Substitutions in a minibinder for a Streptomyces protein

The starting design is a 63-residue minibinder that lays two helices across the strands of its target, a pyridoxamine 5'-phosphate oxidase family protein from Streptomyces atroolivaceus.

Target sequence: MELLSGVSYGRLAMSMRALPFLAVARHLVIDGRVVLRMHRGLGFHESCDGSVIAYGADNFNSSAPGHREDLWSVQFTGPVQIVHPDFDQHERFGAGPAEVNGEQFDPVYLRLDPHLSHMHTLSFDASP

Starting design: SREKEAYYVYALLLLATAREIAKVRPEAGEYFLSMFIENLREYYADDPEVFEEHVAQAREMVQ

Folding the sequences together gives this model.
Amino acid sequence: MELLSGVSYGRLAMSMRALPFLAVARHLVIDGRVVLRMHRGLGFHESCDGSVIAYGADNFNSSAPGHREDLWSVQFTGPVQIVHPDFDQHERFGAGPAEVNGEQFDPVYLRLDPHLSHMHTLSFDASP
Amino acid sequence: SREKEAYYVYALLLLATAREIAKVRPEAGEYFLSMFIENLREYYADDPEVFEEHVAQAREMVQ
């Protein structure tokens, strides 16, 4: 959770009857849970409530080339619920994009209860 | 399966991660691809032919 709190965006993966669905989301870490904001896409809304998803974030884009900082990637897997953030949470999320893939941004919010977590760390000087 | 579905969605995320990092750090791409394969093996434990098909597709996608 600490690494996840240090970044604002991640990727989620979910399965819709064996069809993969990948999306970028903005997240907040609240009380050991992850609240996600994403763009509502075709076939999204009702089929994800109660589903198991994976959500992950990394430092791949923020890693400076001259630093000795390890690459890290964290992933959390668990059920999600569709939620409705309060005023303070909306302020913490901040403004969303105006458009996503040419569509007006249509936010939907999910709360992930992380049942499984994974962390990967790769060293610059020990890369296989 | 809820446990099997967890392996599947985690594997999807690992493959996406592998594709992104491979463009910049090929050795890191291979690391995440190998993790994808191991998690996919758990998901398709009962269907080795389907497993091998997905592995072949994933290797092509990461290159």

On the binder's first helix, Val9 and Leu13 settle around target Ala54, Tyr10 hydrogen-bonds to target His120, and Thr17 and Ile21 meet the target loop residue Phe60. From the second helix, Tyr31, Phe32 and Met35 gather around target His120. All structures and binding changes here are computed predictions, not measurements. Each variant is made from, and compared with, the best design so far, called the reference.

1. What does A6I, early in the first helix, do? Predicted binding is about the same, so the reference stays. Binder Ala6 only grazes target Val52, Thr77 and Leu116, and the larger isoleucine makes firmer contact with Leu116 to no evident benefit.

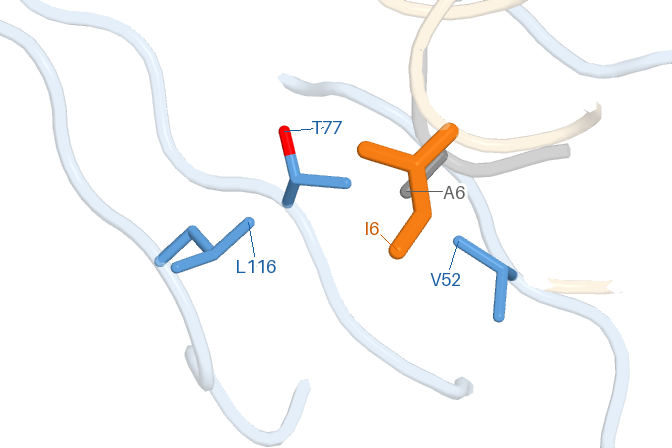
A6I, with the old side chain in gray, the new one in orange, and target Val52, Thr77 and Leu116 in blue. In every panel, a dashed line is a polar contact in that particular model; the text goes by what most predictions agree on, which may be fewer bonds.

2. How does E20D, farther along that helix, fare? It leaves predicted binding essentially unchanged and is not kept. Binder Glu20 hardly reaches target Arg11, whereas the shorter aspartate forms a salt bridge with it. Such pairings compete with water, which may limit their value.

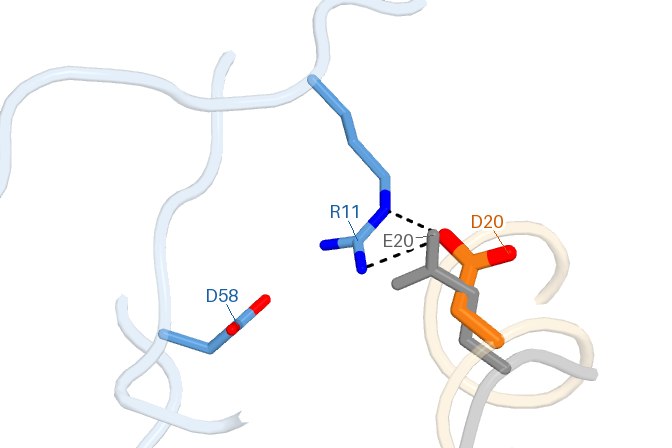
E20D beside target Arg11 and Asp58.

3. What follows from I21A, which trims a first-helix side chain? The variant is predicted to bind better and becomes the reference. Alanine keeps isoleucine's contact with target Phe60 but gives up target Leu71, and binder Val24 now meets both. Less bulk may let this end of the helix settle, although binder Tyr10 loses its hydrogen bond to target His120.

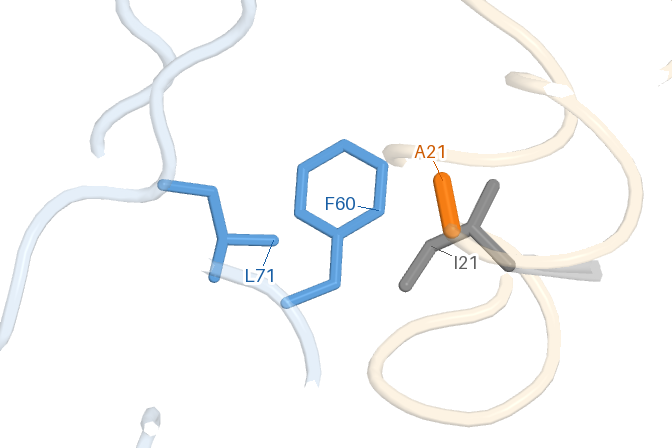
I21A with target Phe60 and Leu71.

4. What happens when R2F, E5K, A21G and M35E come together? Better binding is predicted, and all four are carried forward. Binder Phe2 lies against target Val52 and His115, where arginine only brushed Val52, and binder Lys5 and Val9 also gain contact with that valine. Gly21 draws the binder's contact with target Phe60 down to a graze at that position, while Glu35 touches target His120 as methionine did. Covering the nonpolar valine may help, but no single substitution can take the credit.

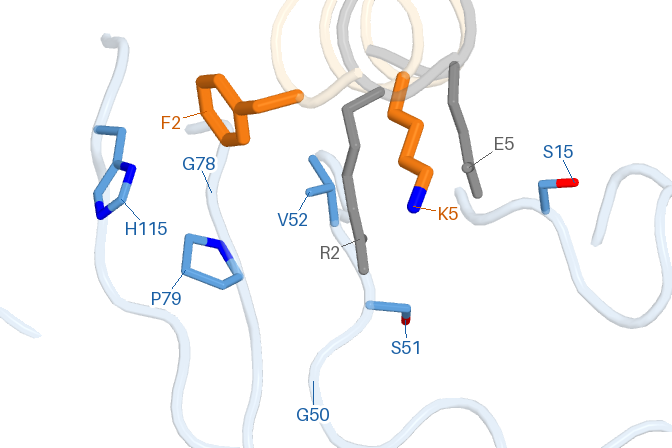
R2F and E5K near target Ser15, Val52 and His115.

5. How does L14Y, in the middle of the first helix, compare? It is predicted to bind worse and is set aside. Leucine scarcely reaches target His120, while tyrosine hydrogen-bonds to target Gln75 and His120. However, binder Tyr10 switches its hydrogen bond from target His120 to Thr77, and binder Lys5 and Val9 lose target Val52. Two tyrosines a helical turn apart may be crowding each other.

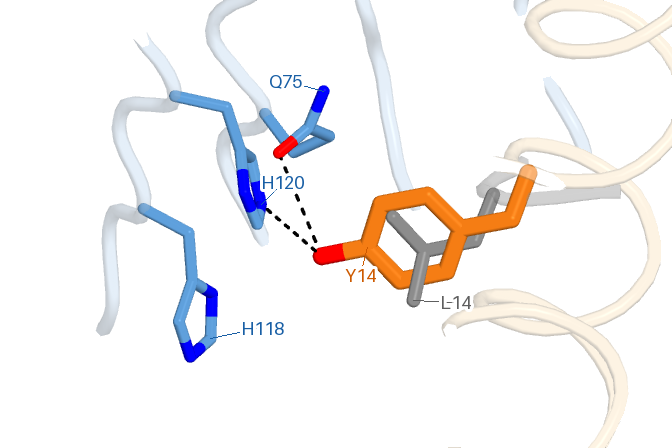
L14Y with target Gln75, His118 and His120.

6. What is the effect of T17K, one turn farther on? This variant is predicted to bind far worse, and the reference stands. Threonine rests against target Phe60, whereas lysine forms a salt bridge with target Asp58 and a hydrogen bond to Ser73. Binder Tyr10 and Tyr31 both lose their hydrogen bonds to target His120, suggesting that a long, charged side chain here unsettles the surrounding interface.

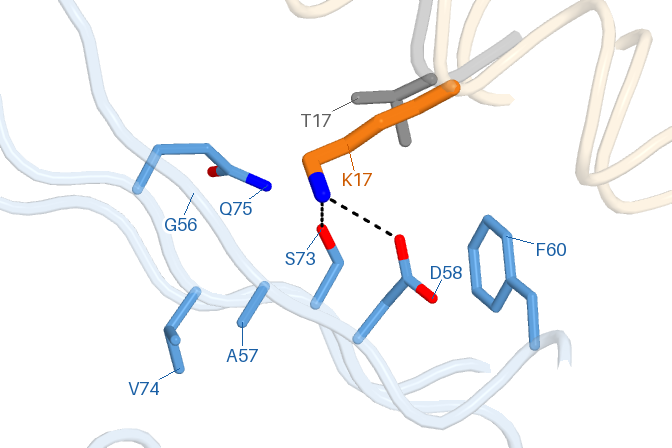
T17K among target Asp58, Phe60, Ser73 and Gln75.

7. Where does the combination of F2P, L12A, E20D and E35G lead? Predicted binding is worse, so none is retained. Binder Pro2 and Gly35 lack the steady contacts of their predecessors, though Ala12 still touches target Pro20. Binder Asp20 keeps the salt bridge that Glu20 now makes with target Arg11, but sits near target Asp58. Lost surface and repulsion between like charges could both contribute.

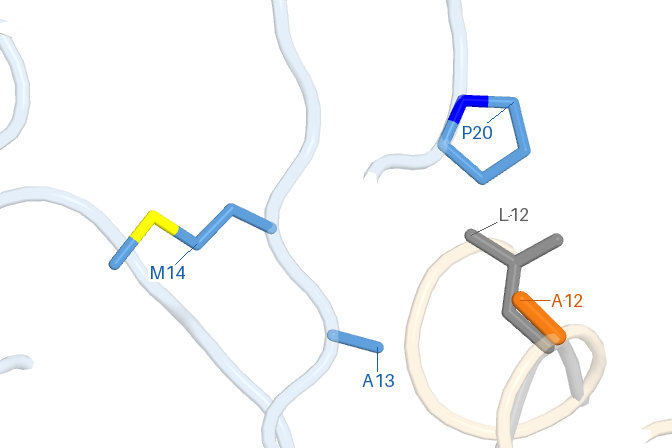
L12A beside target Ala13, Met14 and Pro20.

8. What about F2S alone, at the start of the first helix? The prediction hardly moves, and phenylalanine stays. The small, polar serine gives up the ring's contacts with target Val52 and His115, and binder Lys5 and Val9 also let go of Val52. These contacts appear dispensable in this reference.

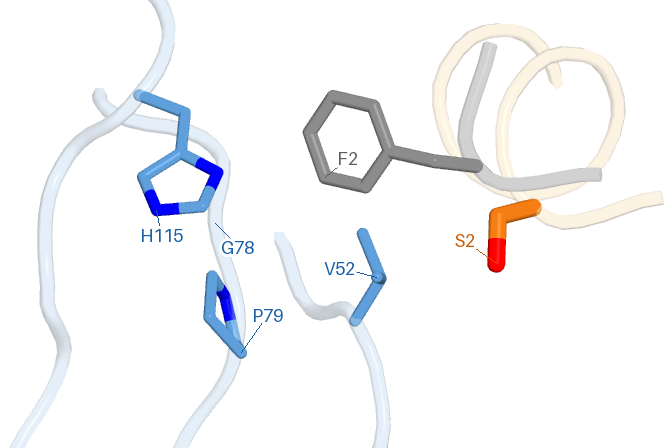
F2S near target Val52 and His115.

9. How does the design respond to Y10Q in the first helix? It is predicted to bind better, making this variant the reference. Tyrosine lies against target Gln75 and His118 and hydrogen-bonds to His120, while glutamine bonds to target Thr77 instead. Binder Leu14 gains target Gln75 and binder Phe2 gains target Leu116, although the second helix loses some contact with target His120. A slimmer, flexible amide may suit this polar patch better than a ring.

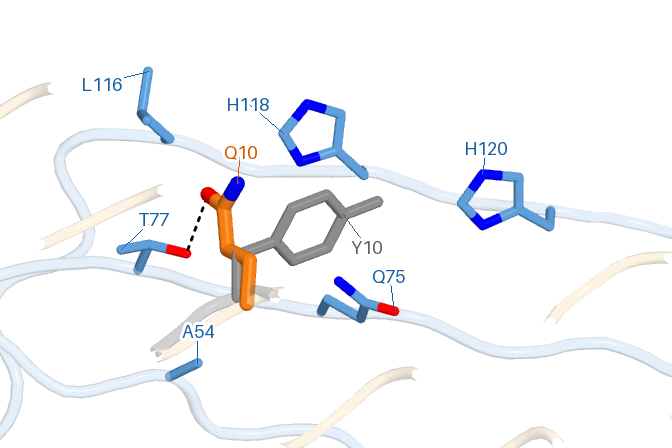
Y10Q with target Gln75, Thr77, His118 and His120.

10. What does the charge reversal E27R do in the second helix? Binding is predicted to be much the same, and the reference is unchanged. Both side chains lean on target Phe124, so the contact probably depends on their carbon stems more than their charge.

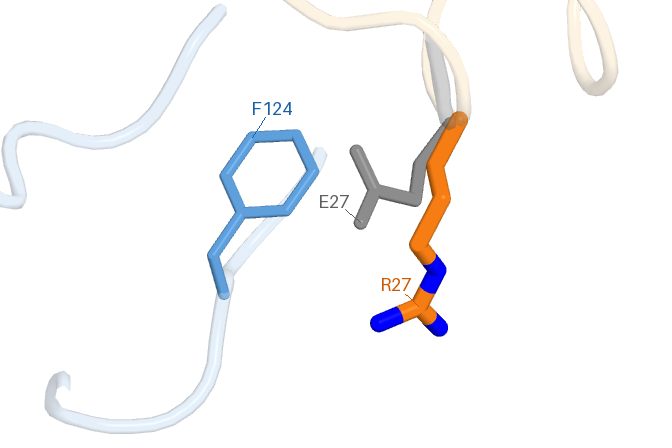
E27R beside target Phe124.

11. How does R25N, in the loop between the two helices, turn out? There is no appreciable change in predicted binding, and arginine remains. The shorter asparagine keeps contact with target Phe124 but loses target Leu71, which this position apparently does not need.

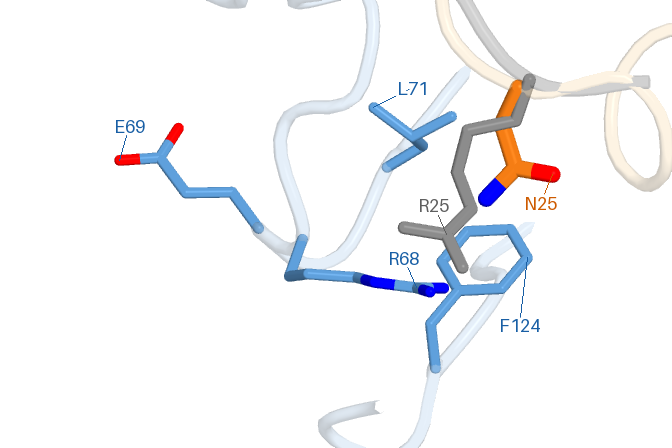
R25N with target Leu71 and Phe124.

12. What comes of F2L, exchanging one nonpolar side chain for another? The variant is predicted to bind worse and is dropped. Leucine retains target Val52 but not His115 or Leu116, and binder Lys5 and Val9 lose Val52. Serine shed similar contacts without penalty in an earlier reference, so the contacts alone do not explain this result.

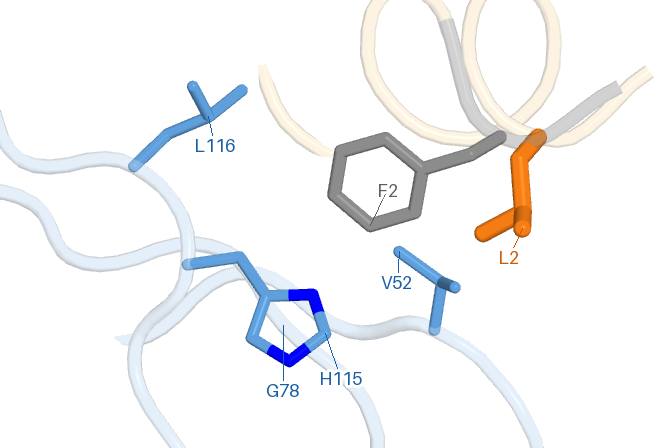
F2L near target Val52, His115 and Leu116.

13. How do V24N, R25N, Y31F and F32Y fare as a group? Far worse binding is predicted, and none is kept. Polar Asn24 abandons the binder valine's contacts with target Phe60 and Leu71. Binder Phe31 and Tyr32 keep their neighbors, with Tyr32 adding a hydrogen bond to target Ser73. R25N was neutral alone, so the lost nonpolar contact or a hydroxyl in a snug site is a likelier cause, though neither is isolated.

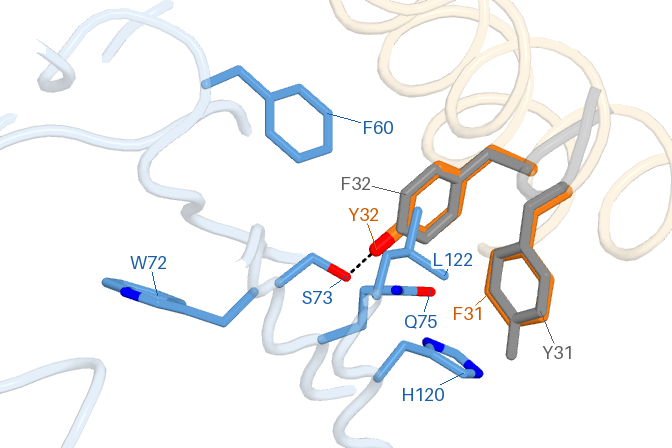
F32Y and Y31F among target Phe60, Ser73, His120 and Leu122.

14. What does L14Y do in the present reference? It is predicted to bind better and is carried forward. Tyrosine keeps leucine's contact with target Gln75 and adds a hydrogen bond to target His120, where binder Tyr31 regains its hydrogen bond and Glu35 its contact. Only Y10Q separates this variant from variant 5, suggesting that glutamine leaves room for a ring that binder Tyr10 could not accommodate.

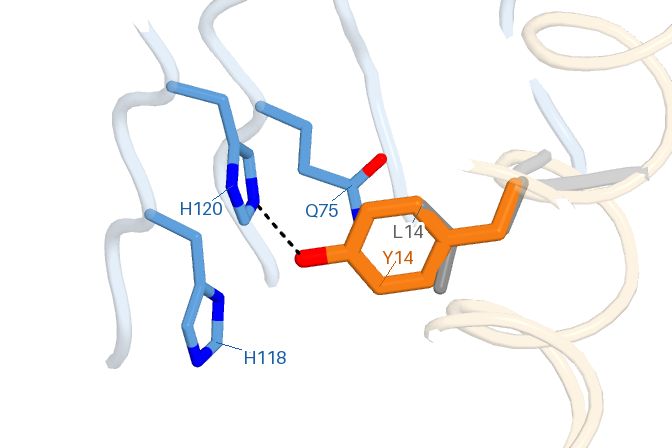
L14Y beside target Gln75, His118 and His120.

15. What is the result of K5Y, Y14V, A16W and E27I together? This variant is predicted to bind far worse, leaving the reference in place. Binder Trp16 spreads over target Arg11, Leu22, Ala23 and Val24, well beyond alanine's reach. Binder Tyr5 adds target Ser15, and Ile27 stays on target Phe124. Binder Val14, however, loses the hydrogen bond to target His120 and only skims Gln75. That loss or the added bulk may be responsible.

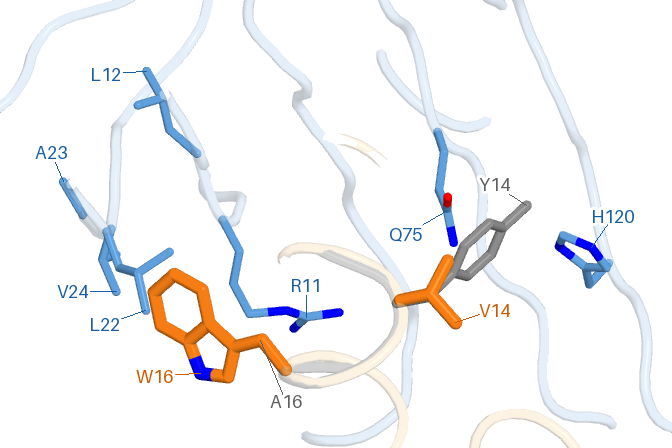
A16W and Y14V with target Arg11, Leu22, Gln75 and His120.

16. How does the set A6L, R25F, F32A and E35D compare? Predicted binding is far worse, and the set is discarded. The binder cannot be placed reliably on the target, so its new contacts are unknown. In the reference, binder Phe32 spans target Phe60, Ser73, His120 and Leu122. Removing that ring is a plausible cause, but the other substitutions may contribute.

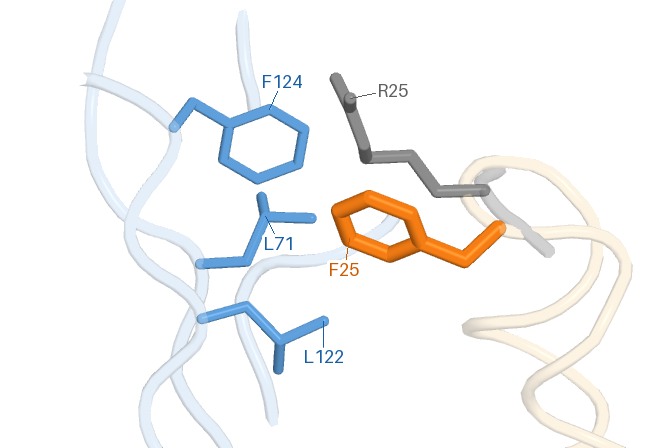
R25F with target Leu71, Leu122 and Phe124.

17. What does L12Y bring to the first helix? The variant is predicted to bind about as well as the reference and is not adopted. Leucine touches target Ala13 and Pro20, while tyrosine keeps only Pro20, which binder Tyr8 now also meets. The exchange seems roughly even.

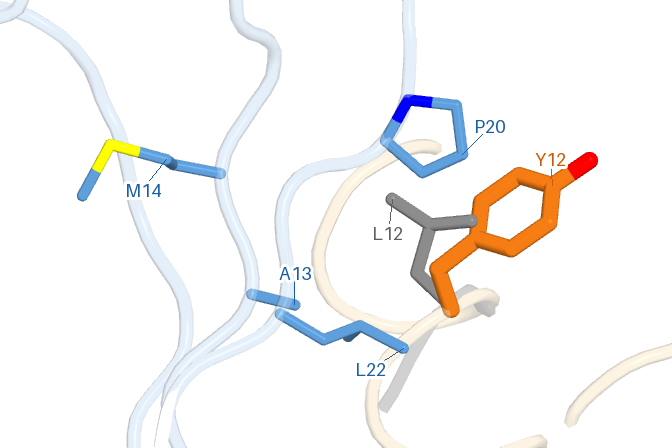
L12Y near target Ala13 and Pro20.

The best design overall is variant 14, which carries R2F, E5K, Y10Q, L14Y, I21G and M35E and is predicted to bind far better than the start.

Final sequence: SFEKKAYYVQALLYLATAREGAKVRPEAGEYFLSEFIENLREYYADDPEVFEEHVAQAREMVQ

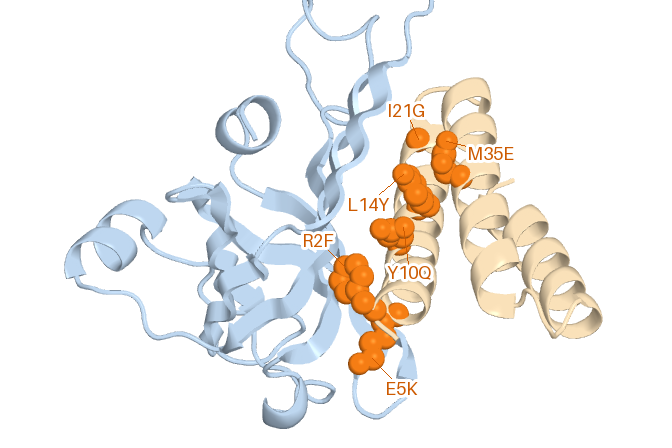
The whole final complex, with the target in pale blue, the binder in pale orange and side chains that differ from the start as orange spheres.

The predictions favor a binder with nonpolar Val9 and Leu13 on the target strands around Ala54, and with Thr17, Val24 and Phe32 around target Phe60, helped by a small residue at binder position 21. On the polar patch, they favor binder Gln10 bonding to target Thr77, and binder Tyr14 and Tyr31 bonding to target His120. Phenylalanine is preferred to leucine at binder position 2, although serine is tolerated in an earlier reference, and the single substitutions at positions 6, 12, 20, 25 and 27 matter little. The predictions disfavor lysine at binder position 17 and tyrosines at both 10 and 14. Less certainly, because the evidence comes from combined substitutions, they also disfavor making position 24 polar or stripping the ring from position 14 or 32.